# Tuning a minibinder against an Armatimonas endonuclease domain

Our target was an endonuclease domain-containing protein from Armatimonas sp., possibly one domain of it: MNKDFIKKSCRRNLDQHLRQRSRALRTEATVAEKILWEVLRKDACGGYRFLRQHPIAPYVVDFYCAALKLVVEVDGSIHDLPEVQANDQLRQKALEERGLRLLRLTNQEVLTKSTAELCQIILHEAKRTPSS

We began with this 68-residue minibinder: QEPSEEEIAMVVFIIINTIREYLEANGEEYSESDFEERLRDAFEVNEDVVSEVFTEEEFLEFAKEMLQ

Co-folded model of the target and the binder:
Amino acid sequence: MNKDFIKKSCRRNLDQHLRQRSRALRTEATVAEKILWEVLRKDACGGYRFLRQHPIAPYVVDFYCAALKLVVEVDGSIHDLPEVQANDQLRQKALEERGLRLLRLTNQEVLTKSTAELCQIILHEAKRTPSS
Amino acid sequence: QEPSEEEIAMVVFIIINTIREYLEANGEEYSESDFEERLRDAFEVNEDVVSEVFTEEEFLEFAKEMLQ
Repeated sequence: MNKDFIKKSCRRNLDQHLRQRSRALRTEATVAEKILWEVLRKDACGGYRFLRQHPIAPYVVDFYCAALKLVVEVDGSIHDLPEVQANDQLRQKALEERGLRLLRLTNQEVLTKSTAELCQIILHEAKRTPSS
Repeated sequence: QEPSEEEIAMVVFIIINTIREYLEANGEEYSESDFEERLRDAFEVNEDVVSEVFTEEEFLEFAKEMLQ
């Protein structure tokens, strides 16, 4: 692999993106995402560190916990770059092939459940013993 | 199947740009250690592609160069 080519290509892409600053809010967090972040931030759910809007390339996921190998997403949120083709099956398969679990929550669940209920759902999924 | 140089370059760009945008949006509380922690987490979860070219430390060094 040619590091110099990769570095130059990355620098060019970043420079072009910065010139197109009108894309600054490519995706804003939905209300449901904001509520869920308040459940997860500062290790408040089970003591686990979640990162929001984290790159698992080519995708950008809503919430990611490395310790749990867990991705949590709210239906309808999209943080991927515009260049990434939307295909939910391919996206889910790619995440699962990396050994990640994907928990999807509906907007209704996030908007209607308490902080404690949401955290319990997440911790239950994180502690679930998969058949594999 | 091995990723192409173009694919690796795109993955590296996505990682750096996504973290930069997040930290800019939230960056009044951003520290260098917070940036490094996010880069290491991103390297780990994308290791299958990024490690074809970079060690973790090389990746952090490059990302810091890109954002100076």

The site joined the target's N-terminal helical region to its strands and loops around R49 to Y64. The binder's first helix touched both parts, its second lay mostly along the strands and loops, and its third met the helical region.

Every structure and outcome here was computed, and none was measured. Each variant was built on the best design so far and compared with it. Residues belong to the binder unless I assign them to the target.

## E to G at position 5, E to F at 37, N to K at 46

Following these substitutions, predicted binding was weaker. E5 had gripped the target's N-terminus, E37 had paired with target R49, and N46 had hydrogen-bonded to the backbone of target P55 and A57. No reliable pose emerged, so we can only suspect that those polar links were missed.

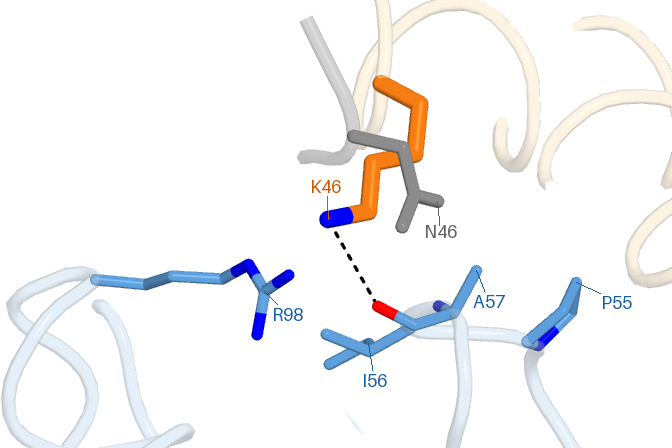
N to K at position 46 near target P55, A57 and R98, with the old side chain gray, the new orange and the target blue. The close-ups each come from a single predicted structure, whose polar contacts are dashed; a bond that most other predictions lack is treated as absent in the text.

## I to F at position 15, N to K at 17, V to Q at 45

This set was expected to lower affinity sharply, and its placement was uncertain. I15 had rested on target P55, N17 had hydrogen-bonded to target H17, and V45 had lain against target I56 and Y64. Larger replacements may have fitted poorly there.

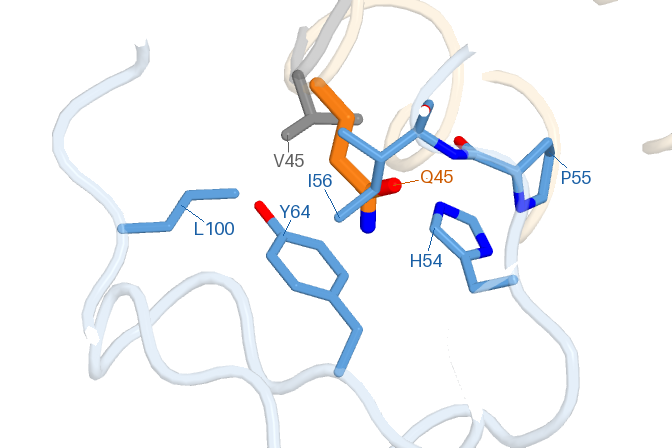
V to Q at position 45, laid onto the earlier pose, near target I56 and Y64.

## E to D at position 5, I to R at 14, I to A at 19

The prediction marked this variant as strongly affinity-lowering, with no dependable pose. I14 had touched target A57, P58 and L81, and I19 target P55. Charging one greasy contact and trimming the other plausibly hurt, as might shortening E5.

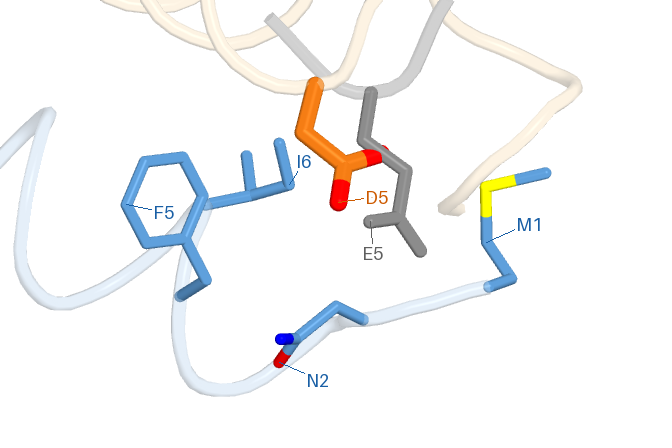
E to D at position 5 near target M1, N2 and F5.

## E to K at position 21, G to P at 27, D to A at 41

Introducing these raised predicted binding greatly, and all three were kept. Oddly, K21 gave up the glutamate's bonds to target H17 and R26, while loop position 27 stayed clear of the target. A41 only grazed target L51 and H54, but its neighbor A42 gained a backbone hydrogen bond to that histidine, and D34 paired with target R49. Removing an acid from beside a leucine perhaps let the second helix settle, though no substitution was tested alone.

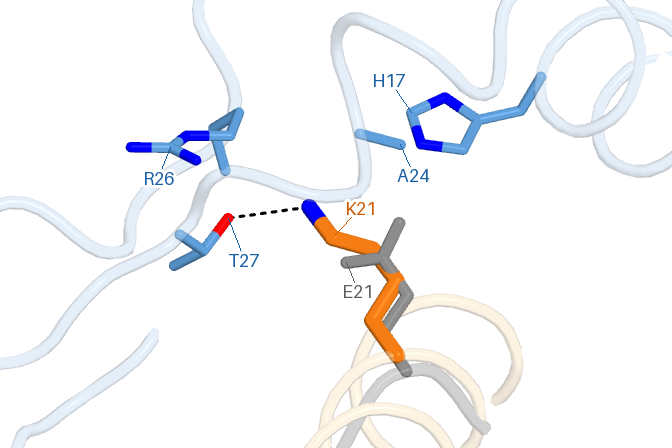
E to K at position 21 near target H17, A24, R26 and T27.

## P to Y at position 3, I to F at 14, F to Y at 43

With these, the binder was modelled to bind more strongly, and we carried them forward. Neither position 3 nor 43 held a steady contact, before or after. On the first helix, F14 left target L81 and spread over target P55, A57, P58, Y59 and V60, while F13 gained target C10. A flat ring suits such a nonpolar patch, making F14 the likeliest contributor, though an unproven one.

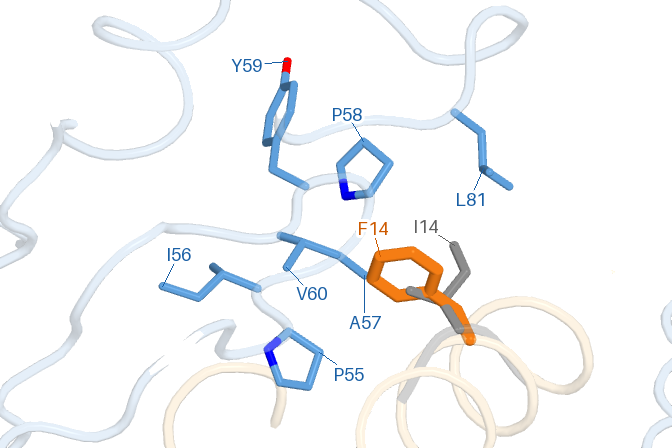
I to F at position 14 near target P55 through V60 and L81.

## F to H at position 13, Y to F at 22, Y to F at 43

These were expected to leave affinity about intact, and were not adopted. H13 held target N13 and L14 but lost target C10 and H17. F22 touched target R52 and Q53 just as tyrosine had, suggesting a dispensable hydroxyl. New bonds from N26 and E29 to target R52 may have offset the loss.

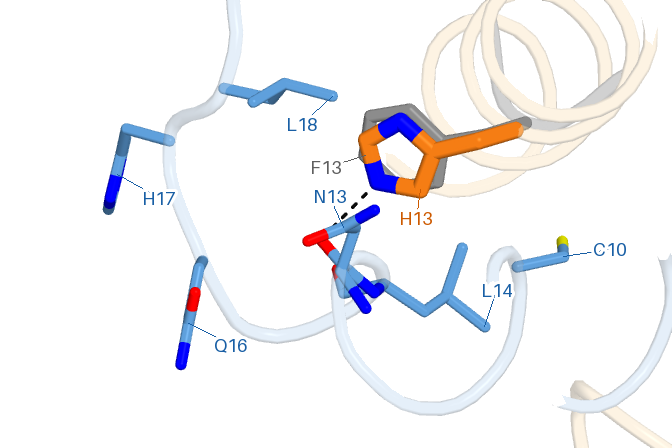
F to H at position 13 near target C10, N13, L14 and H17.

## F to W at position 13, R to I at 38, A to Y at 42

This variant came out as strongly affinity-lowering in the model, which could not place it reliably. R38 had leaned on target L51, and F13 on the target's helix. Since A42 had sat close enough to bond to target H54 through backbone, tyrosine may simply have lacked room.

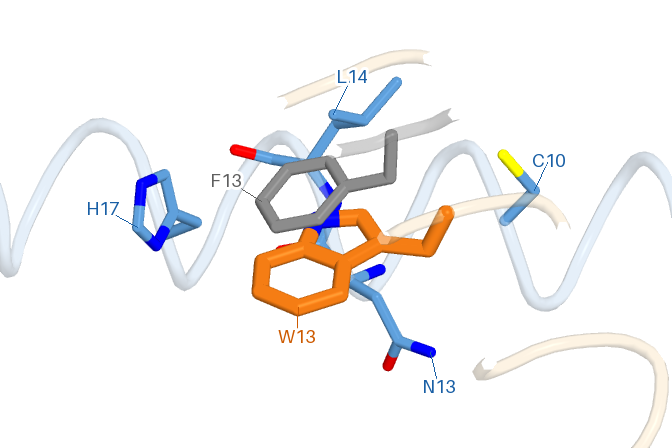
F to W at position 13 near target C10, N13, L14 and H17.

## F to S at position 13, N to T at 17, A to L at 42

Introducing these cut predicted binding steeply. S13 hydrogen-bonded to target N13 but abandoned the ring's other partners. T17 touched target H17 without the former hydrogen bond, and L42 traded its backbone bond for contact with target H54 and P55. The new contacts apparently could not repay the old.

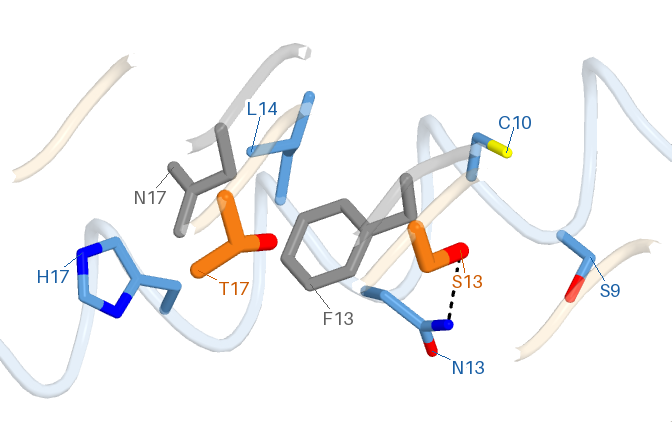
F to S at position 13 and N to T at 17 near target C10, N13, L14 and H17.

## E to L at position 6, N to R at 17, R to K at 38

Following these, predicted binding was much weaker. Position 6 skimmed target F5 either way. R17 lost the hydrogen bond to target H17, and K38 loosened from target L51 despite keeping its charge. Shape may have mattered at both positions.

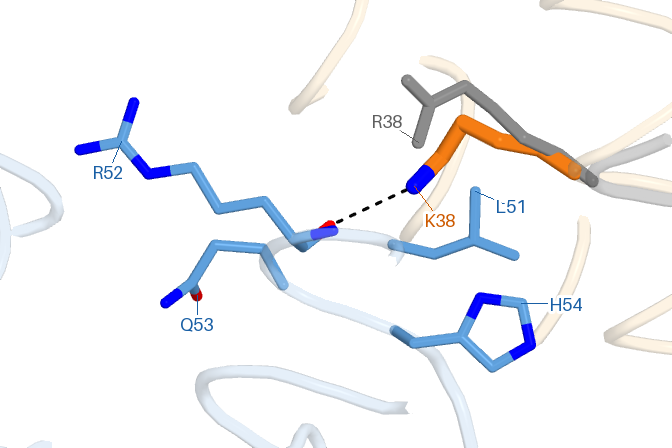
R to K at position 38 near target L51, R52 and H54.

## E to Q at position 52, V to A at 53, M to E at 66

These were expected to raise affinity, and they joined the best design so far. Q52 brushed target M1, while A53 eased away from target K3 and I6. On the third helix, E66 lost target C10 but still lay against target R11 and L14, adding a salt bridge to the arginine. Glutamate offers both a short carbon stem and a charged tip, which may explain the gain, though E5 and I16 also added packing.

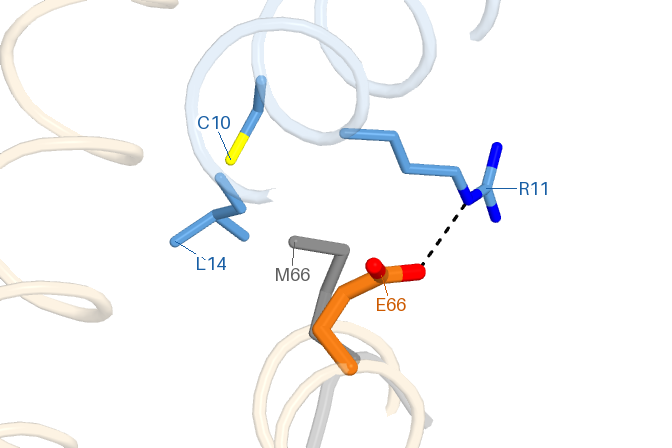
M to E at position 66 near target C10, R11 and L14.

## N to A at position 46, F to W at 62, E to A at 65

The calculation classed this variant as affinity-lowering. A46 could not reproduce asparagine's hydrogen bonds to target R98 and the backbone of target P55 and A57, and the A42 backbone bond vanished too. W62 and A65 both lost touch with target R11. I suspect the broken hydrogen bonds most.

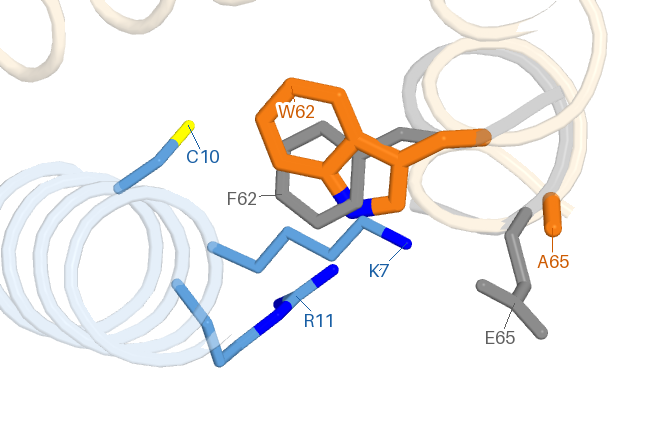
F to W at position 62 and E to A at 65 near target K7, C10 and R11.

## F to H at position 13, F to T at 14, E to D at 66

Introducing these lowered predicted binding. H13 again covered less helix, T14 kept only a glancing contact with target P55, and D66 lost target R11 and L14, presumably for lack of reach. Because H13 had been tolerated before, suspicion fell on the other two.

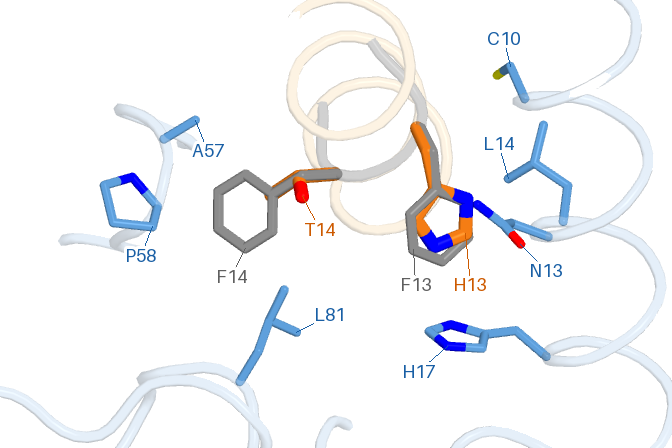
F to H at position 13 and F to T at 14 near target N13, L14, A57 and P58.

## F to Y at position 13, D to E at 34, E to Q at 44

After these, the modelled binder bound about as strongly as before, and we kept the earlier design. Y13 retained target C10, N13 and L14, losing target H17. E34 gained a salt bridge to target R49 while Q44 surrendered one to target K69, possibly an even trade.

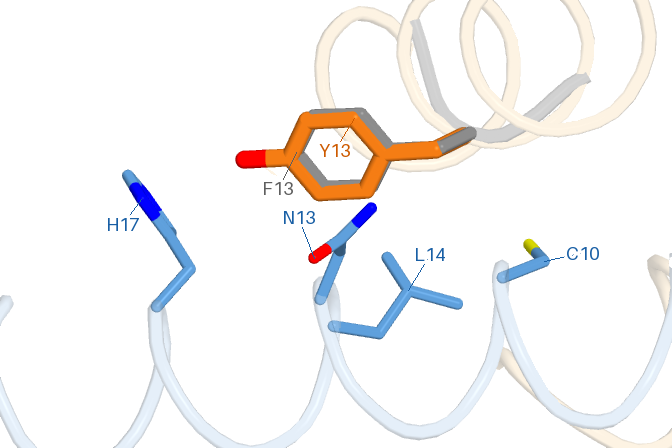
F to Y at position 13 near target C10, N13, L14 and H17.

## E to V at position 6, R to K at 20, A to Q at 42

These were expected to lower affinity greatly, and gave no trustworthy pose. E6 had touched target F5, and R20 had hydrogen-bonded to the backbone of target L14 while lying against target L18. Lysine may have imitated that poorly, and position 42 had again grown.

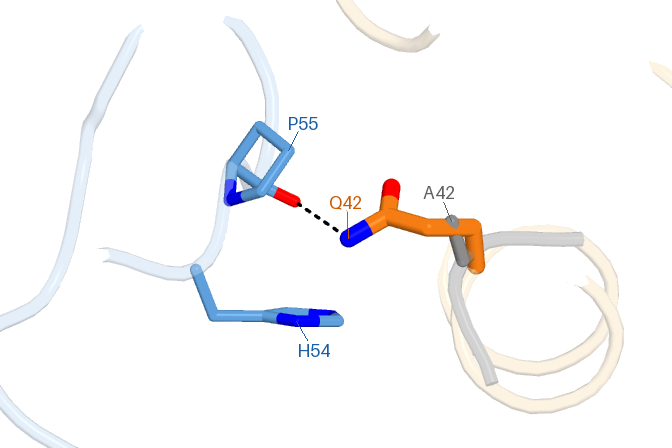
A to Q at position 42 near target H54 and P55.

## I to R at position 19, F to Y at 54, F to D at 62

This variant was predicted to be strongly affinity-lowering. R19 only skirted target P55, where isoleucine had rested, and loop residue Y54 lost target K7. D62 formed a salt bridge with that lysine but released target C10 and R11. The charge pair seemingly could not replace the lost packing.

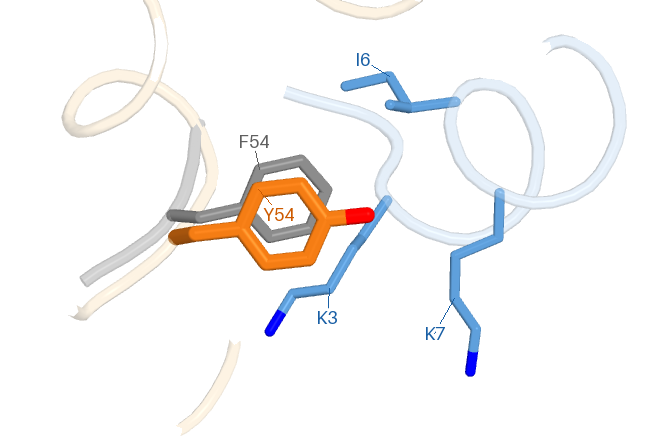
F to Y at position 54 near target K3, I6 and K7.

## F to R at position 14, I to L at 19, E to Q at 65

Introducing these sharply reduced predicted binding. R14 deserted the target's P55 to V60 patch for target L81. L19 still touched target P55, and Q65 lost only a faint contact with target R11, so the missing ring seemed the likeliest cause.

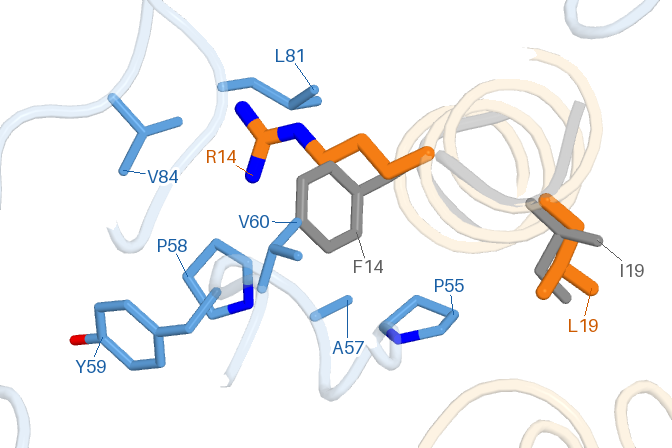
F to R at position 14 and I to L at 19 near target P55, P58, V60 and L81.

## F to L at position 13, A to W at 42, F to L at 62

Following these, expected binding was far weaker and the pose unresolved. Both phenylalanines had flanked target C10, and leucines may have covered that helix less well. Tryptophan also put great bulk beside target H54.

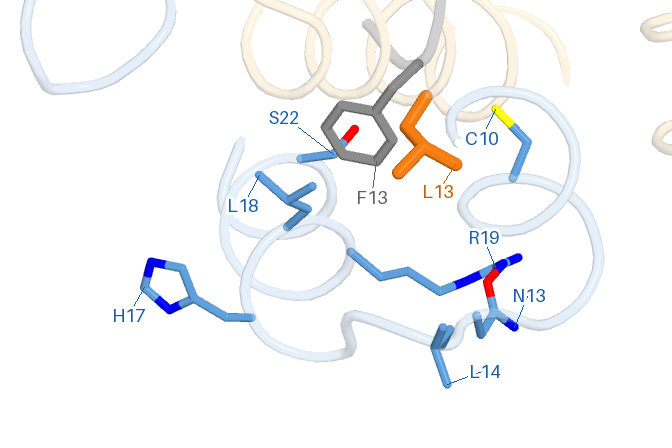
F to L at position 13 near target C10, N13, L14 and H17.

## F to K at position 14, I to N at 16, A to T at 41

These were expected to lower affinity steeply. K14 merely grazed target A57, P58 and V60. N16 lost target L14, as did N17 and E66. T41 gained packing on target L51, H54 and Y64, apparently too little to offset putting polar groups on nonpolar patches.

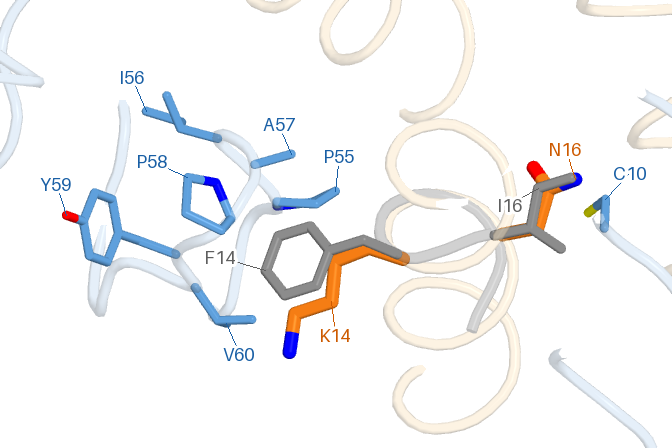
F to K at position 14 and I to N at 16 near target C10, A57, P58 and V60.

## V to F at position 11, F to Y at 14, E to F at 66

The model rated this variant affinity-lowering. F11 reached beyond target A57 to P58. Y14 hydrogen-bonded to the backbone of target P58 but lost target P55. F66 kept its packing without the salt bridge to target R11, and F13 and F54 each shed a contact. Those losses may have outweighed the additions.

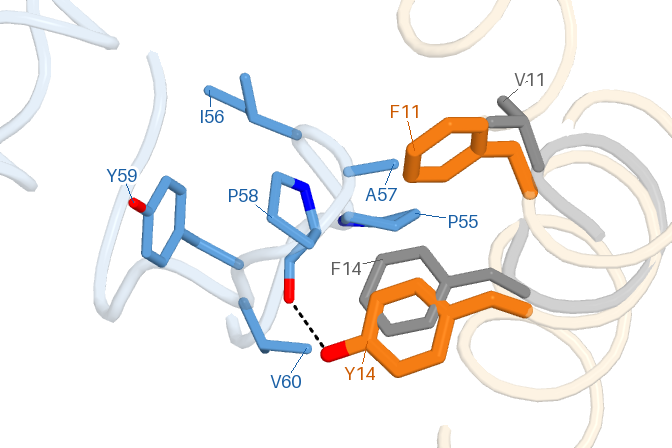
F to Y at position 14 and V to F at 11 near target P55, A57, P58 and V60.

## What the target asked of a binder

The best design overall carried Y3, F14, K21, P27, A41, Y43, Q52, A53 and E66. It had a confidently modelled interface and far better predicted binding than the start.

Its sequence was: QEYSEEEIAMVVFFIINTIRKYLEANPEEYSESDFEERLRAAYEVNEDVVSQAFTEEEFLEFAKEELQ

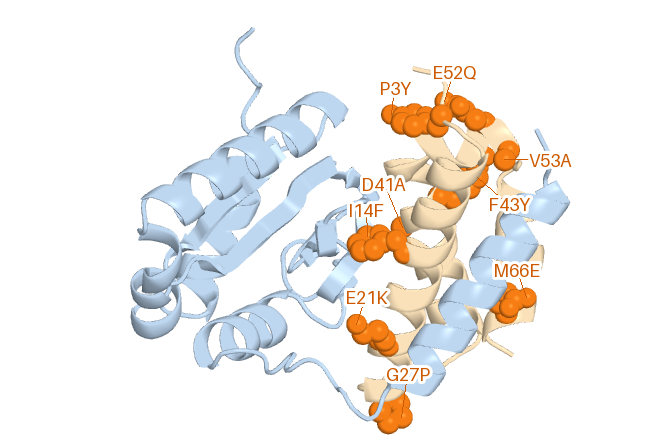
The final complex, with the target pale blue, the binder pale orange and side chains differing from the start as orange spheres.

Because substitutions came in groups, these lessons are inferences. The predictions favored nonpolar cover for the target's P55 to V60 patch, with phenylalanine at 14 and isoleucines at 15 and 19. Along the target's helix they favored a ring at 13, where histidine and tyrosine were tolerated, and phenylalanines at 54 and 62.

Among polar contacts, they favored N17 for target H17, R20 and N46 for the target's backbone, and R38 beside target L51. At 66 they preferred glutamate, long enough to pair with target R11.

What they disfavored was charge at 14, aspartate in place of the ring at 62, and bulk at 42. Every variant that enlarged that position fared far worse in prediction, so alanine remained the favored choice beside target H54.